The target was the DUF4829 domain-containing protein from Romboutsia, and the binder was a small helical protein.
Target: MLIFSFLATIKSEGIEKNDSSREVVNEYFNSINKKDISKINQIITDQDETNLLSSKLNYIDKITLKSLERETNNSLLKSYTKYSKKSIDNIRIYKVKYKIDYTTPKNINNTYESWIYLCRDNHSSKWLIDVFDM
Starting binder: MSERTRRAYERLLEALERYGFAPSMLEEIDAILRSRDPRRRARRRRRFQLLAGGIPFAKPLDELEDLAADLVRAVYA

Modelled complex:
Amino acid sequence: MLIFSFLATIKSEGIEKNDSSREVVNEYFNSINKKDISKINQIITDQDETNLLSSKLNYIDKITLKSLERETNNSLLKSYTKYSKKSIDNIRIYKVKYKIDYTTPKNINNTYESWIYLCRDNHSSKWLIDVFDM
Amino acid sequence: MSERTRRAYERLLEALERYGFAPSMLEEIDAILRSRDPRRRARRRRRFQLLAGGIPFAKPLDELEDLAADLVRAVYA
């Protein structure tokens, strides 16, 4: 009811539990816009994907993250734990909506929905993006 | 490029659009088709399913692989 209490709740949710994994996703999209390949390499698991990503960045004028929601579907979580060979505590899945403004405009839908899969080796390790393709 | 090749390519792109996939998913399908090792191929198929939302819908992947194989045959012919 009090606006102060509402604002404190928003801050608490935004800061606490998913900050590092959510921040890694935000950093990824920010780094695409800055064309910062070095930063992208720091936050993905597959360093060999950098060359392919670099060529894709030439065709992207701007990418805008429209929504970022924690995915909790048990079937998807189970599938990714099996794929990554990581425990449930060391994976995170986000459903994303994003828009790509291409350097050569097209008359087609340029808004996409996809899933981003993150993993870490243990509780002390940083989150890395493992499965995503734009 | 032959008319057969163009039509096969267009059918594949139309299928990707119908399922709401970005054009980059074509690269993932290509990786599946190029994988001669069954274990690597199976891993690539699981990766594609994750990219598509991990849902137990095998039909989109089967259809996309069939369309991509048709494209390869058209190019080779």
């Amino acid at each position: 009811m009090l606006i102060f209490s509402f604002l404190a709740t928003i801050k608490s949710e935004g800061i606490e539990k998913n900050d590092s994994s959510r921040e890694v996703v935000n950093e990824y999209f920010n780094s695409i816009n800055k064309k910062d390949i070095s930063k992208i390499n720091q936050i993905i698991t597959d360093q060999d994907e950098t060359n392919l990503l670099s060529s894709k960045l030439n065709y992207i004028d701007k990418i805008t993250l429209k929504s970022l929601e924690r995915e909790t579907n048990n079937s998807l979580l189970k599938s990714y734990t099996k794929y990554s060979k990581k425990s449930i505590d060391n994976i995170r899945i986000y459903k994303v909506k994003y828009k790509i403004d291409y350097t050569t405009p097209k008359n087609i839908n340029n808004t996409y929905e996809s899933w981003i899969y993150l993993c870490r080796d243990n509780h002390s390790s940083k989150w890395l993006i493992d499965v995503f393709d734009m | 490029m032959s008319e057969r090749t163009r039509r096969a390519y267009e059918r594949l792109l139309e299928a990707l659009e119908r399922y709401g996939f970005a054009p980059s998913m074509l690269e993932e399908i290509d990786a599946i088709l190029r994988s001669r090792d069954p274990r690597r191929r199976a891993r690539r198929r699981r990766r594609f399913q994750l990219l598509a939302g991990g849902i137990p819908f095998a039909k989109p992947l089967d259809e996309l692989e069939d369309l991509a194989a048709d494209l390869v045959r058209a190019v080779y012919a």
Everything that follows, the structures as well as the verdicts on binding, was computed: a structure prediction model scored the interface of each variant, and nothing was measured at the bench.

The first step was p.Arg46Val, in the binder's helix 3. Arg46 had lain against the target's Tyr83. Binding outlook for p.Arg46Val: likely strongly negative. The model could not settle the variant against the target with any confidence. Valine is shorter and has no polar end, which may be why it could not stand in for arginine beside that tyrosine.

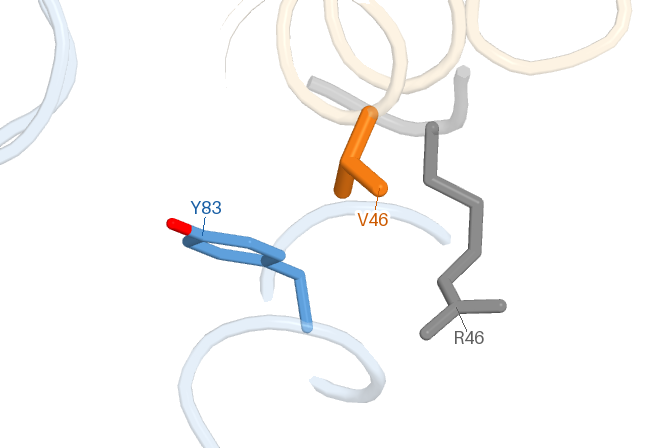
Close-up of p.Arg46Val, with the old side chain in gray, the new one in orange and the target's Tyr83 in blue. Each close-up shows one of several predicted models, with close polar atoms joined by dashes; the text goes by what most predictions agree on, which may be fewer bonds.

Next came p.Arg47Pro, one residue along the same helix. Arg47 had rested on the target's Tyr83 and Val131. In the p.Arg47Pro variant, the interaction with the target was predicted to be greatly weakened, and no trustworthy placement came back. Proline tends to disrupt the middle of a helix, so the damage probably went beyond one lost side chain.

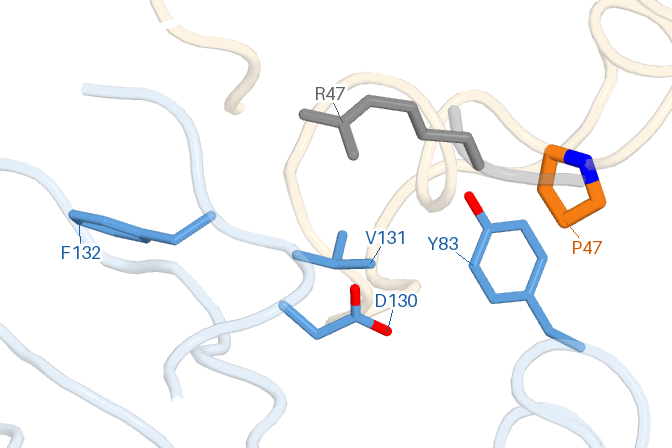
Close-up of p.Arg47Pro, laid onto the earlier design's pose, with the target's Tyr83, Asp130, Val131 and Phe132.

The following step paired two swaps, p.Arg43Ala/p.Gly53Tyr. Arg43, in helix 3, had packed on the target's Tyr83; Gly53, in the loop after that helix, had only grazed Leu76, Trp115 and Tyr117. The predicted affinity of the double variant, set against the parent sequence, came out behind. Tyr53 did gain a hydrogen bond to the target's Asn73 and packing on Leu76, and the binder's Ser24 picked up a hydrogen bond to Asp133. But Ala43 hardly reached Tyr83, and that loss may have outweighed the gains. The pair was not separated.

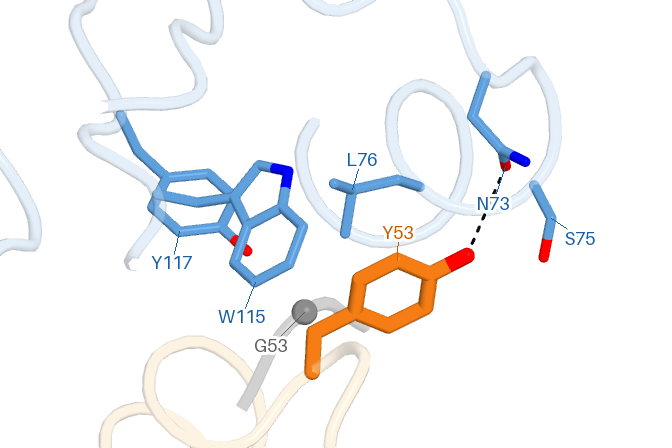
Close-up of p.Gly53Tyr, with the target's Asn73, Ser75, Leu76, Trp115 and Tyr117.

Then attention moved to the loop before helix 2, with p.Ala22Val. Ala22 had packed on the target's Tyr112. The p.Ala22Val variant was predicted to bind the target much worse, and its pose was not reliable. Both residues are nonpolar, so the contacts alone do not explain the result.

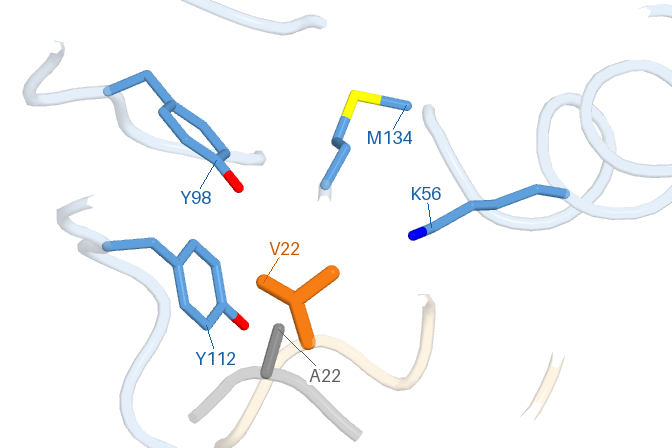
Close-up of p.Ala22Val, with the target's Lys56, Tyr98, Tyr112 and Met134.

The same position was tried again as p.Ala22Pro, replacing the alanine that touched Tyr112. For the binder in complex with the target, p.Ala22Pro was predicted to be an affinity-enhancing change. Pro22 kept Tyr112 and added the target's Met134, and that extra nonpolar contact plausibly helped. Pro22 was carried forward into the parent sequence.

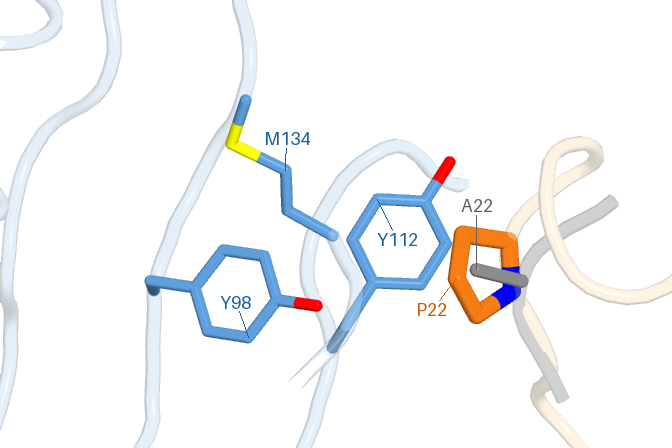
Close-up of p.Ala22Pro, with the target's Tyr98, Tyr112 and Met134.

Back in helix 3, the next swap was p.Leu50Asp. Leu50 had sat among the target's Tyr80, Tyr83, Tyr117 and Val131, while its backbone hydrogen-bonded to Tyr117. Binding outlook for p.Leu50Asp: likely strongly negative, with no dependable pose. The likely reason is that a charged aspartate is poorly suited to such a largely nonpolar setting.

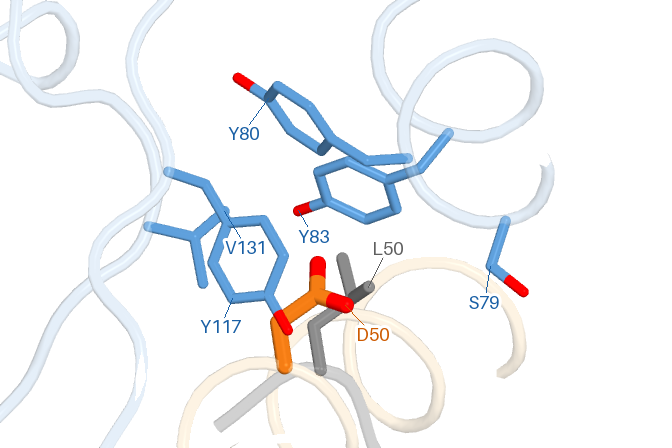
Close-up of p.Leu50Asp, laid onto the earlier design's pose, with the target's Ser79, Tyr80, Tyr83, Tyr117 and Val131.

Two helix 3 swaps then came together, p.Arg46Gln/p.Leu51Ala. Arg46 had packed on the target's Tyr83. Leu51 had packed on Val131, Phe132 and Asp133, with a backbone hydrogen bond to Ser114. In the double variant, the interaction with the target was predicted to be strengthened. Gln46 still lay on Tyr83. Ala51 kept the Ser114 bond, added a backbone-to-backbone one with Trp115, and touched only Asp133 with its side chain. Elsewhere, the binder's Pro23 gained Tyr59 and Tyr102 and Ser24 gained Tyr59, while Glu27 lost its salt bridge to Lys56 and Arg43 let go of Tyr83. The smaller alanine may have allowed a closer fit, but neither swap can claim the credit alone. Both were carried forward.

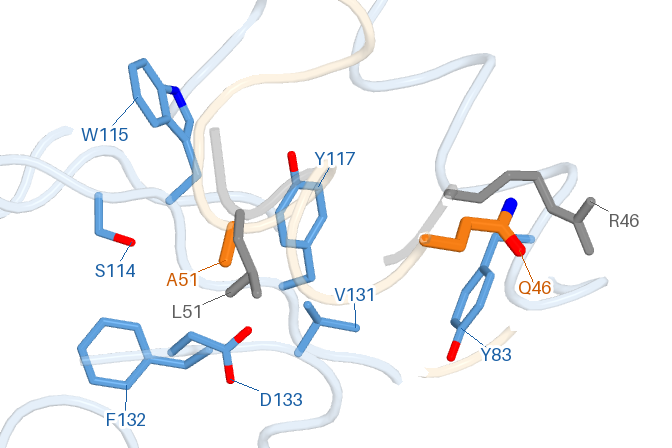
Close-up of p.Arg46Gln/p.Leu51Ala, with the target's Tyr83, Ser114, Trp115, Tyr117, Val131, Phe132 and Asp133.

The next pair was p.Arg44Lys/p.Arg47Glu. Arg44 held a salt bridge with the target's Glu49. Arg47 by now did a great deal: a salt bridge with Asp130, a hydrogen bond to that residue's backbone, another to Tyr83, and packing on Tyr83 and Val131. The predicted affinity of the double variant, set against the parent sequence, came out far behind, and neither new side chain could be placed with confidence. Lysine keeps the positive charge, so Glu47 facing the acidic Asp130 is the likelier culprit, though the two were not tested apart.

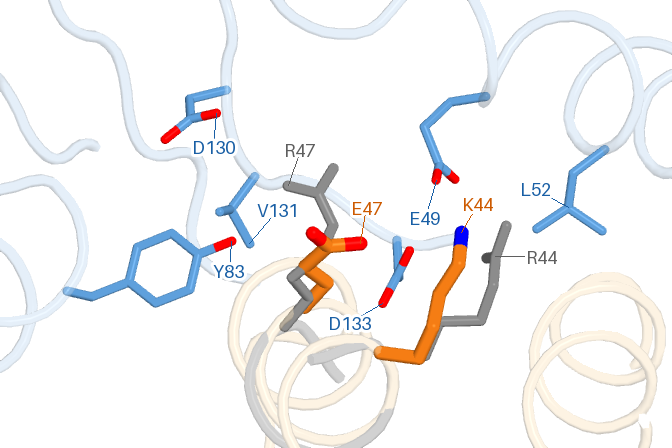
Close-up of p.Arg44Lys/p.Arg47Glu, laid onto the earlier design's pose, with the target's Glu49, Leu52, Tyr83, Asp130, Val131 and Asp133.

Arg47, with that same set of contacts, was then cut back on its own: p.Arg47Ala. The variant was predicted to bind the target about as well, so the parent sequence stayed as it was. Ala47 kept only Val131. Around it, Arg40 formed a salt bridge with the target's Glu49, and Arg43 traded its salt bridge with Asp46 for contact with Tyr83. Those neighboring arginines may have made up for the loss.

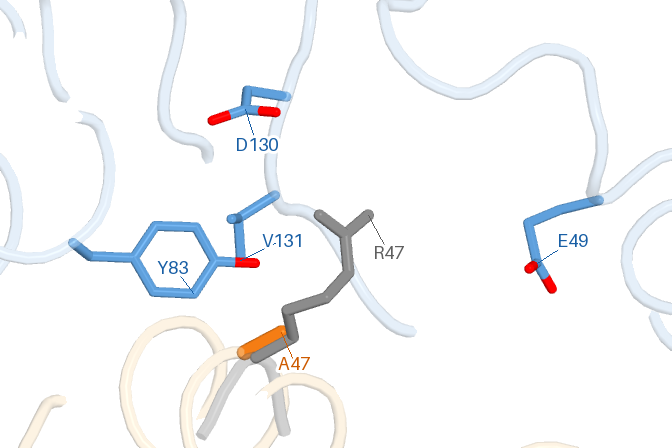
Close-up of p.Arg47Ala, with the target's Glu49, Tyr83, Asp130 and Val131.

Next was p.Glu17Val/p.Pro22Phe. Glu17, in helix 1, had packed on the target's Ile108; Pro22 now touched Ile100, Tyr112 and Met134. For the binder in complex with the target, the pair was predicted to be a strongly affinity-reducing change, and no firm pose emerged for either residue. Phenylalanine may simply have been too bulky for the site at 22, but the pairing leaves that open.

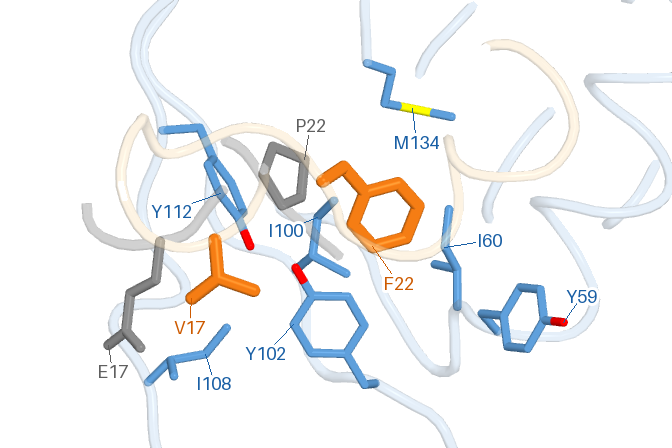
Close-up of p.Glu17Val/p.Pro22Phe, with the target's Tyr59, Ile60, Ile100, Tyr102, Ile108, Tyr112 and Met134.

Position 22 was then taken alone, as p.Pro22Tyr, starting from the same three contacts. Binding outlook for p.Pro22Tyr: likely strongly negative. Tyr22 still packed on the target's Tyr112 and Met134 but lost Ile100. Glu17 came off Ile108 and Met25 off Asp133, while Glu27 gained a hydrogen bond to Ser55. A large ring here probably disturbed its surroundings more than it contributed.

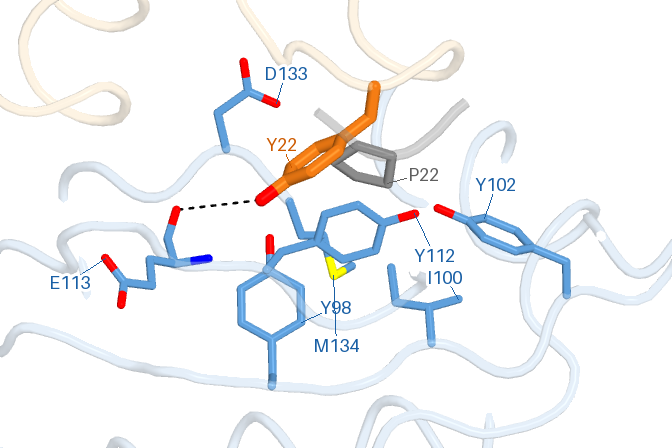
Close-up of p.Pro22Tyr, with the target's Tyr98, Ile100, Tyr102, Tyr112, Glu113, Asp133 and Met134.

The loop after helix 3 came up again with p.Gly53Ser. Gly53 had brushed the target's Leu76 and Trp115. In the p.Gly53Ser variant, the interaction with the target was predicted to be weakened. Ser53 only skimmed Trp115, and contacts this slight do not really explain the drop.

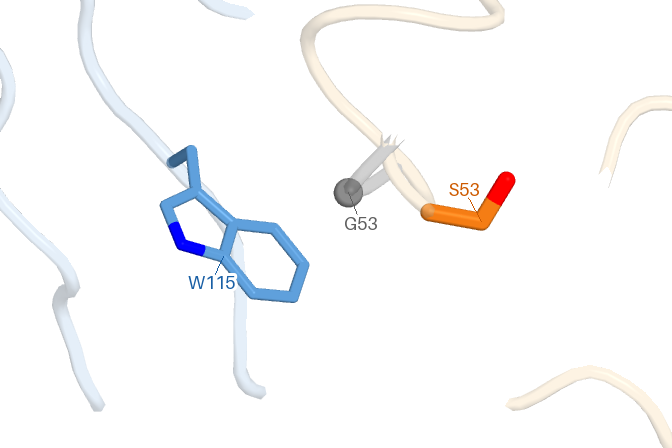
Close-up of p.Gly53Ser, with the target's Trp115.

Then came p.Gly20Leu/p.Glu27Tyr. Gly20, in the loop between helices 1 and 2, had scarcely met the target's Tyr112. Glu27, in helix 2, had packed on Ser55, Lys56 and Tyr59 and hydrogen-bonded to Tyr59. The predicted affinity of the double variant, set against the parent sequence, came out far behind. Yet Tyr27 kept all of that and added Leu52, and Leu20 changed little. Arg43 gave up its salt bridge with Asp46 for packing on Tyr83, and Pro23 left Tyr59. These contacts do not account for so large a fall.

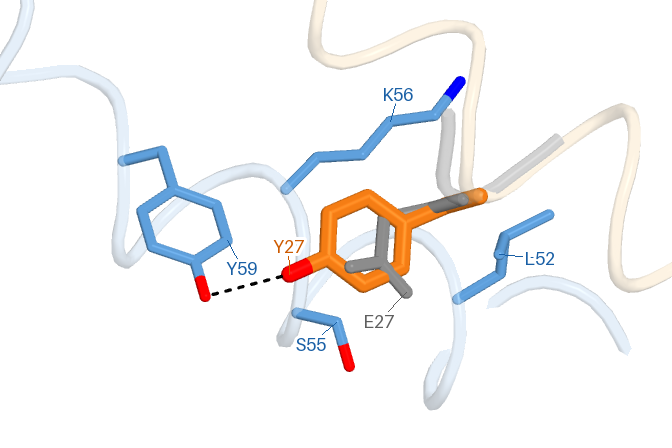
Close-up of p.Glu27Tyr, with the target's Leu52, Ser55, Lys56 and Tyr59.

Glu27 was changed again in p.Glu27Ser/p.Arg47Ile, which touched both the Ser55, Lys56 and Tyr59 contacts and Arg47's bonds to Asp130 and Tyr83. The double variant was predicted to bind the target much worse, with neither residue reliably placed. Since alanine at 47 had come out even, losing the arginine's charge may not be the whole story, but the pair cannot say which swap did the harm.

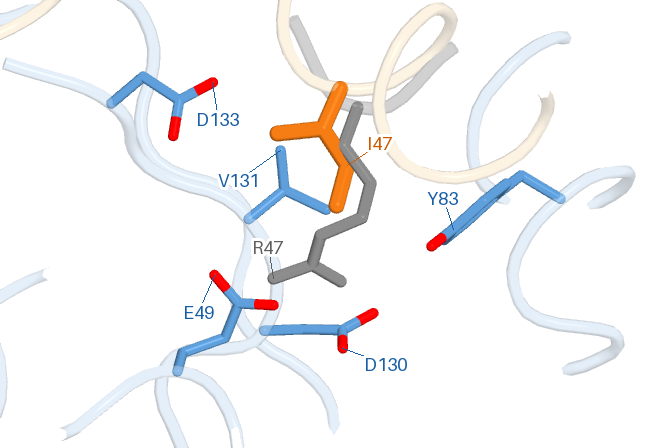
Close-up of p.Arg47Ile, laid onto the earlier design's pose, with the target's Glu49, Tyr83, Asp130, Val131 and Asp133.

One residue further along helix 2 was p.Glu28Ser. Glu28 had a salt bridge with the target's Lys56 and packed on Asp133, but its negative charge also sat near two acids, Glu49 and Asp133. For the binder in complex with the target, p.Glu28Ser was predicted to be an affinity-enhancing change. Ser28 hydrogen-bonded to both Lys56 and Asp133, though Glu17 lost Ile108. Relief from the like charges is the probable reason. Ser28 was carried forward.

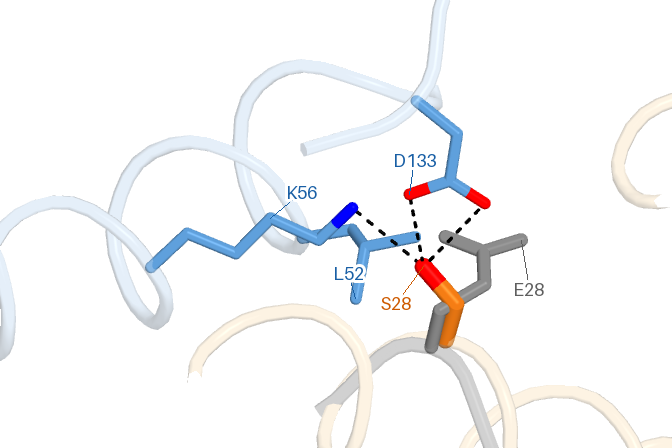
Close-up of p.Glu28Ser, with the target's Leu52, Lys56 and Asp133.

At the start of helix 2, the next swap was p.Ser24Gly. Ser24 had packed on the target's Lys56 and Tyr59, and its side chain had hydrogen-bonded to the backbone of Met134. Binding outlook for p.Ser24Gly: likely strongly negative. Gly24 kept only a backbone hydrogen bond to Lys56. New contacts appeared elsewhere, including a salt bridge from Arg40 to Asp48, but they apparently did not replace what the serine's hydroxyl had offered.

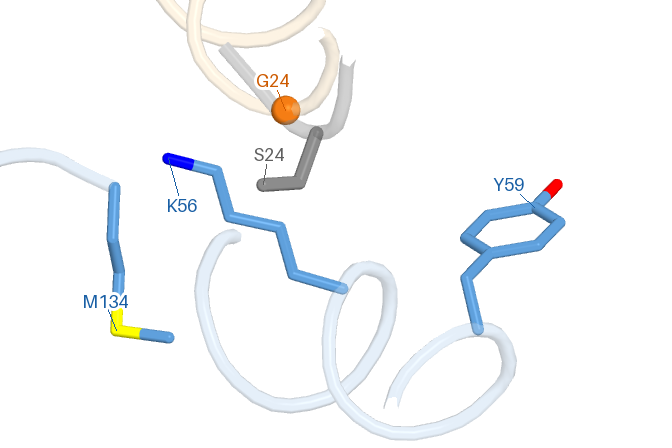
Close-up of p.Ser24Gly, with the target's Lys56, Tyr59 and Met134.

In helix 3, p.Arg44Gln tested the salt bridge to the target's Glu49. In this variant, the interaction with the target was predicted to be greatly weakened. Gln44 found no lasting partner. Glutamine is polar but uncharged, so it could not restore the salt bridge.

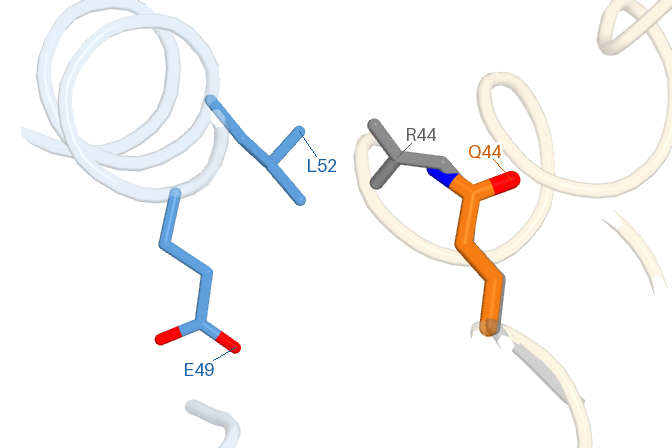
Close-up of p.Arg44Gln, with the target's Glu49 and Leu52.

Ser24, still holding Lys56, Tyr59 and the backbone of Met134, was then changed to an acid: p.Ser24Asp. The predicted affinity of the variant, set against the parent sequence, came out far behind. Asp24 packed on Lys56 alone, and Glu27 dropped Tyr59 while gaining a hydrogen bond to Ser55. As with glycine, the bond to Met134 was gone, which may be the shared weakness.

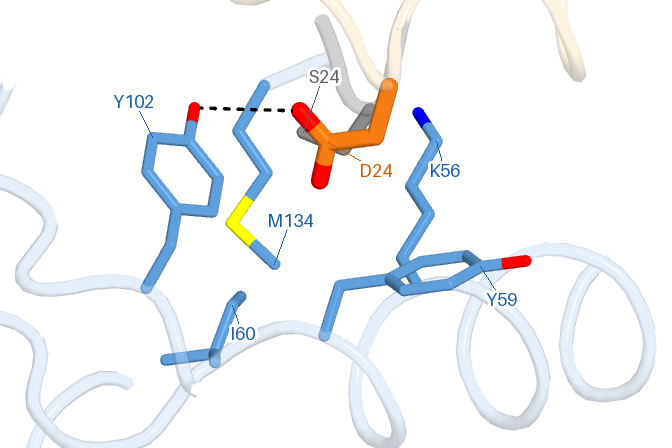
Close-up of p.Ser24Asp, with the target's Lys56, Tyr59, Ile60, Tyr102 and Met134.

That left the parent sequence with Pro22, Ser28, Gln46 and Ala51 as the overall best, predicted to bind far better than the starting binder.
Final binder: MSERTRRAYERLLEALERYGFPPSMLESIDAILRSRDPRRRARRRQRFQLAAGGIPFAKPLDELEDLAADLVRAVYA

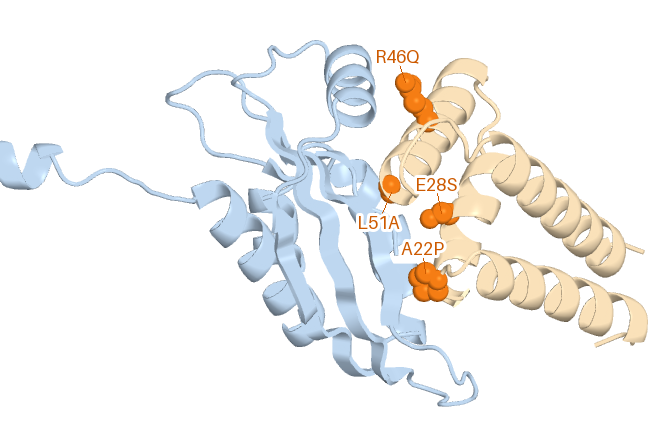
The whole final complex, target in pale blue and binder in pale orange, with the side chains that differ from the start shown as orange spheres.

So what did this target seem to want? The predictions favored a compact proline at 22, against Tyr112 and Met134; valine and tyrosine there fared badly. They favored small, uncharged, hydrogen-bonding serines at 24 and 28, near Lys56 and the target's final residues. In helix 3, they favored a nonpolar leucine at 50 among the tyrosines, and an arginine at 44 to meet Glu49. At 46, a long polar side chain looked better than valine, and alanine at 51 was accepted, though glutamine and alanine arrived together. At 47, arginine made many contacts, yet alanine did about as well; proline is best avoided, and glutamate or isoleucine looked risky, though both were tried only in pairs. Glycine at 53 was better left alone, and glutamate at 27 probably was too, since both of its replacements came with a second swap. Above all, the predictions advised against bulk at 22, and against negative charge in the leucine's nonpolar site or close to the target's own acids.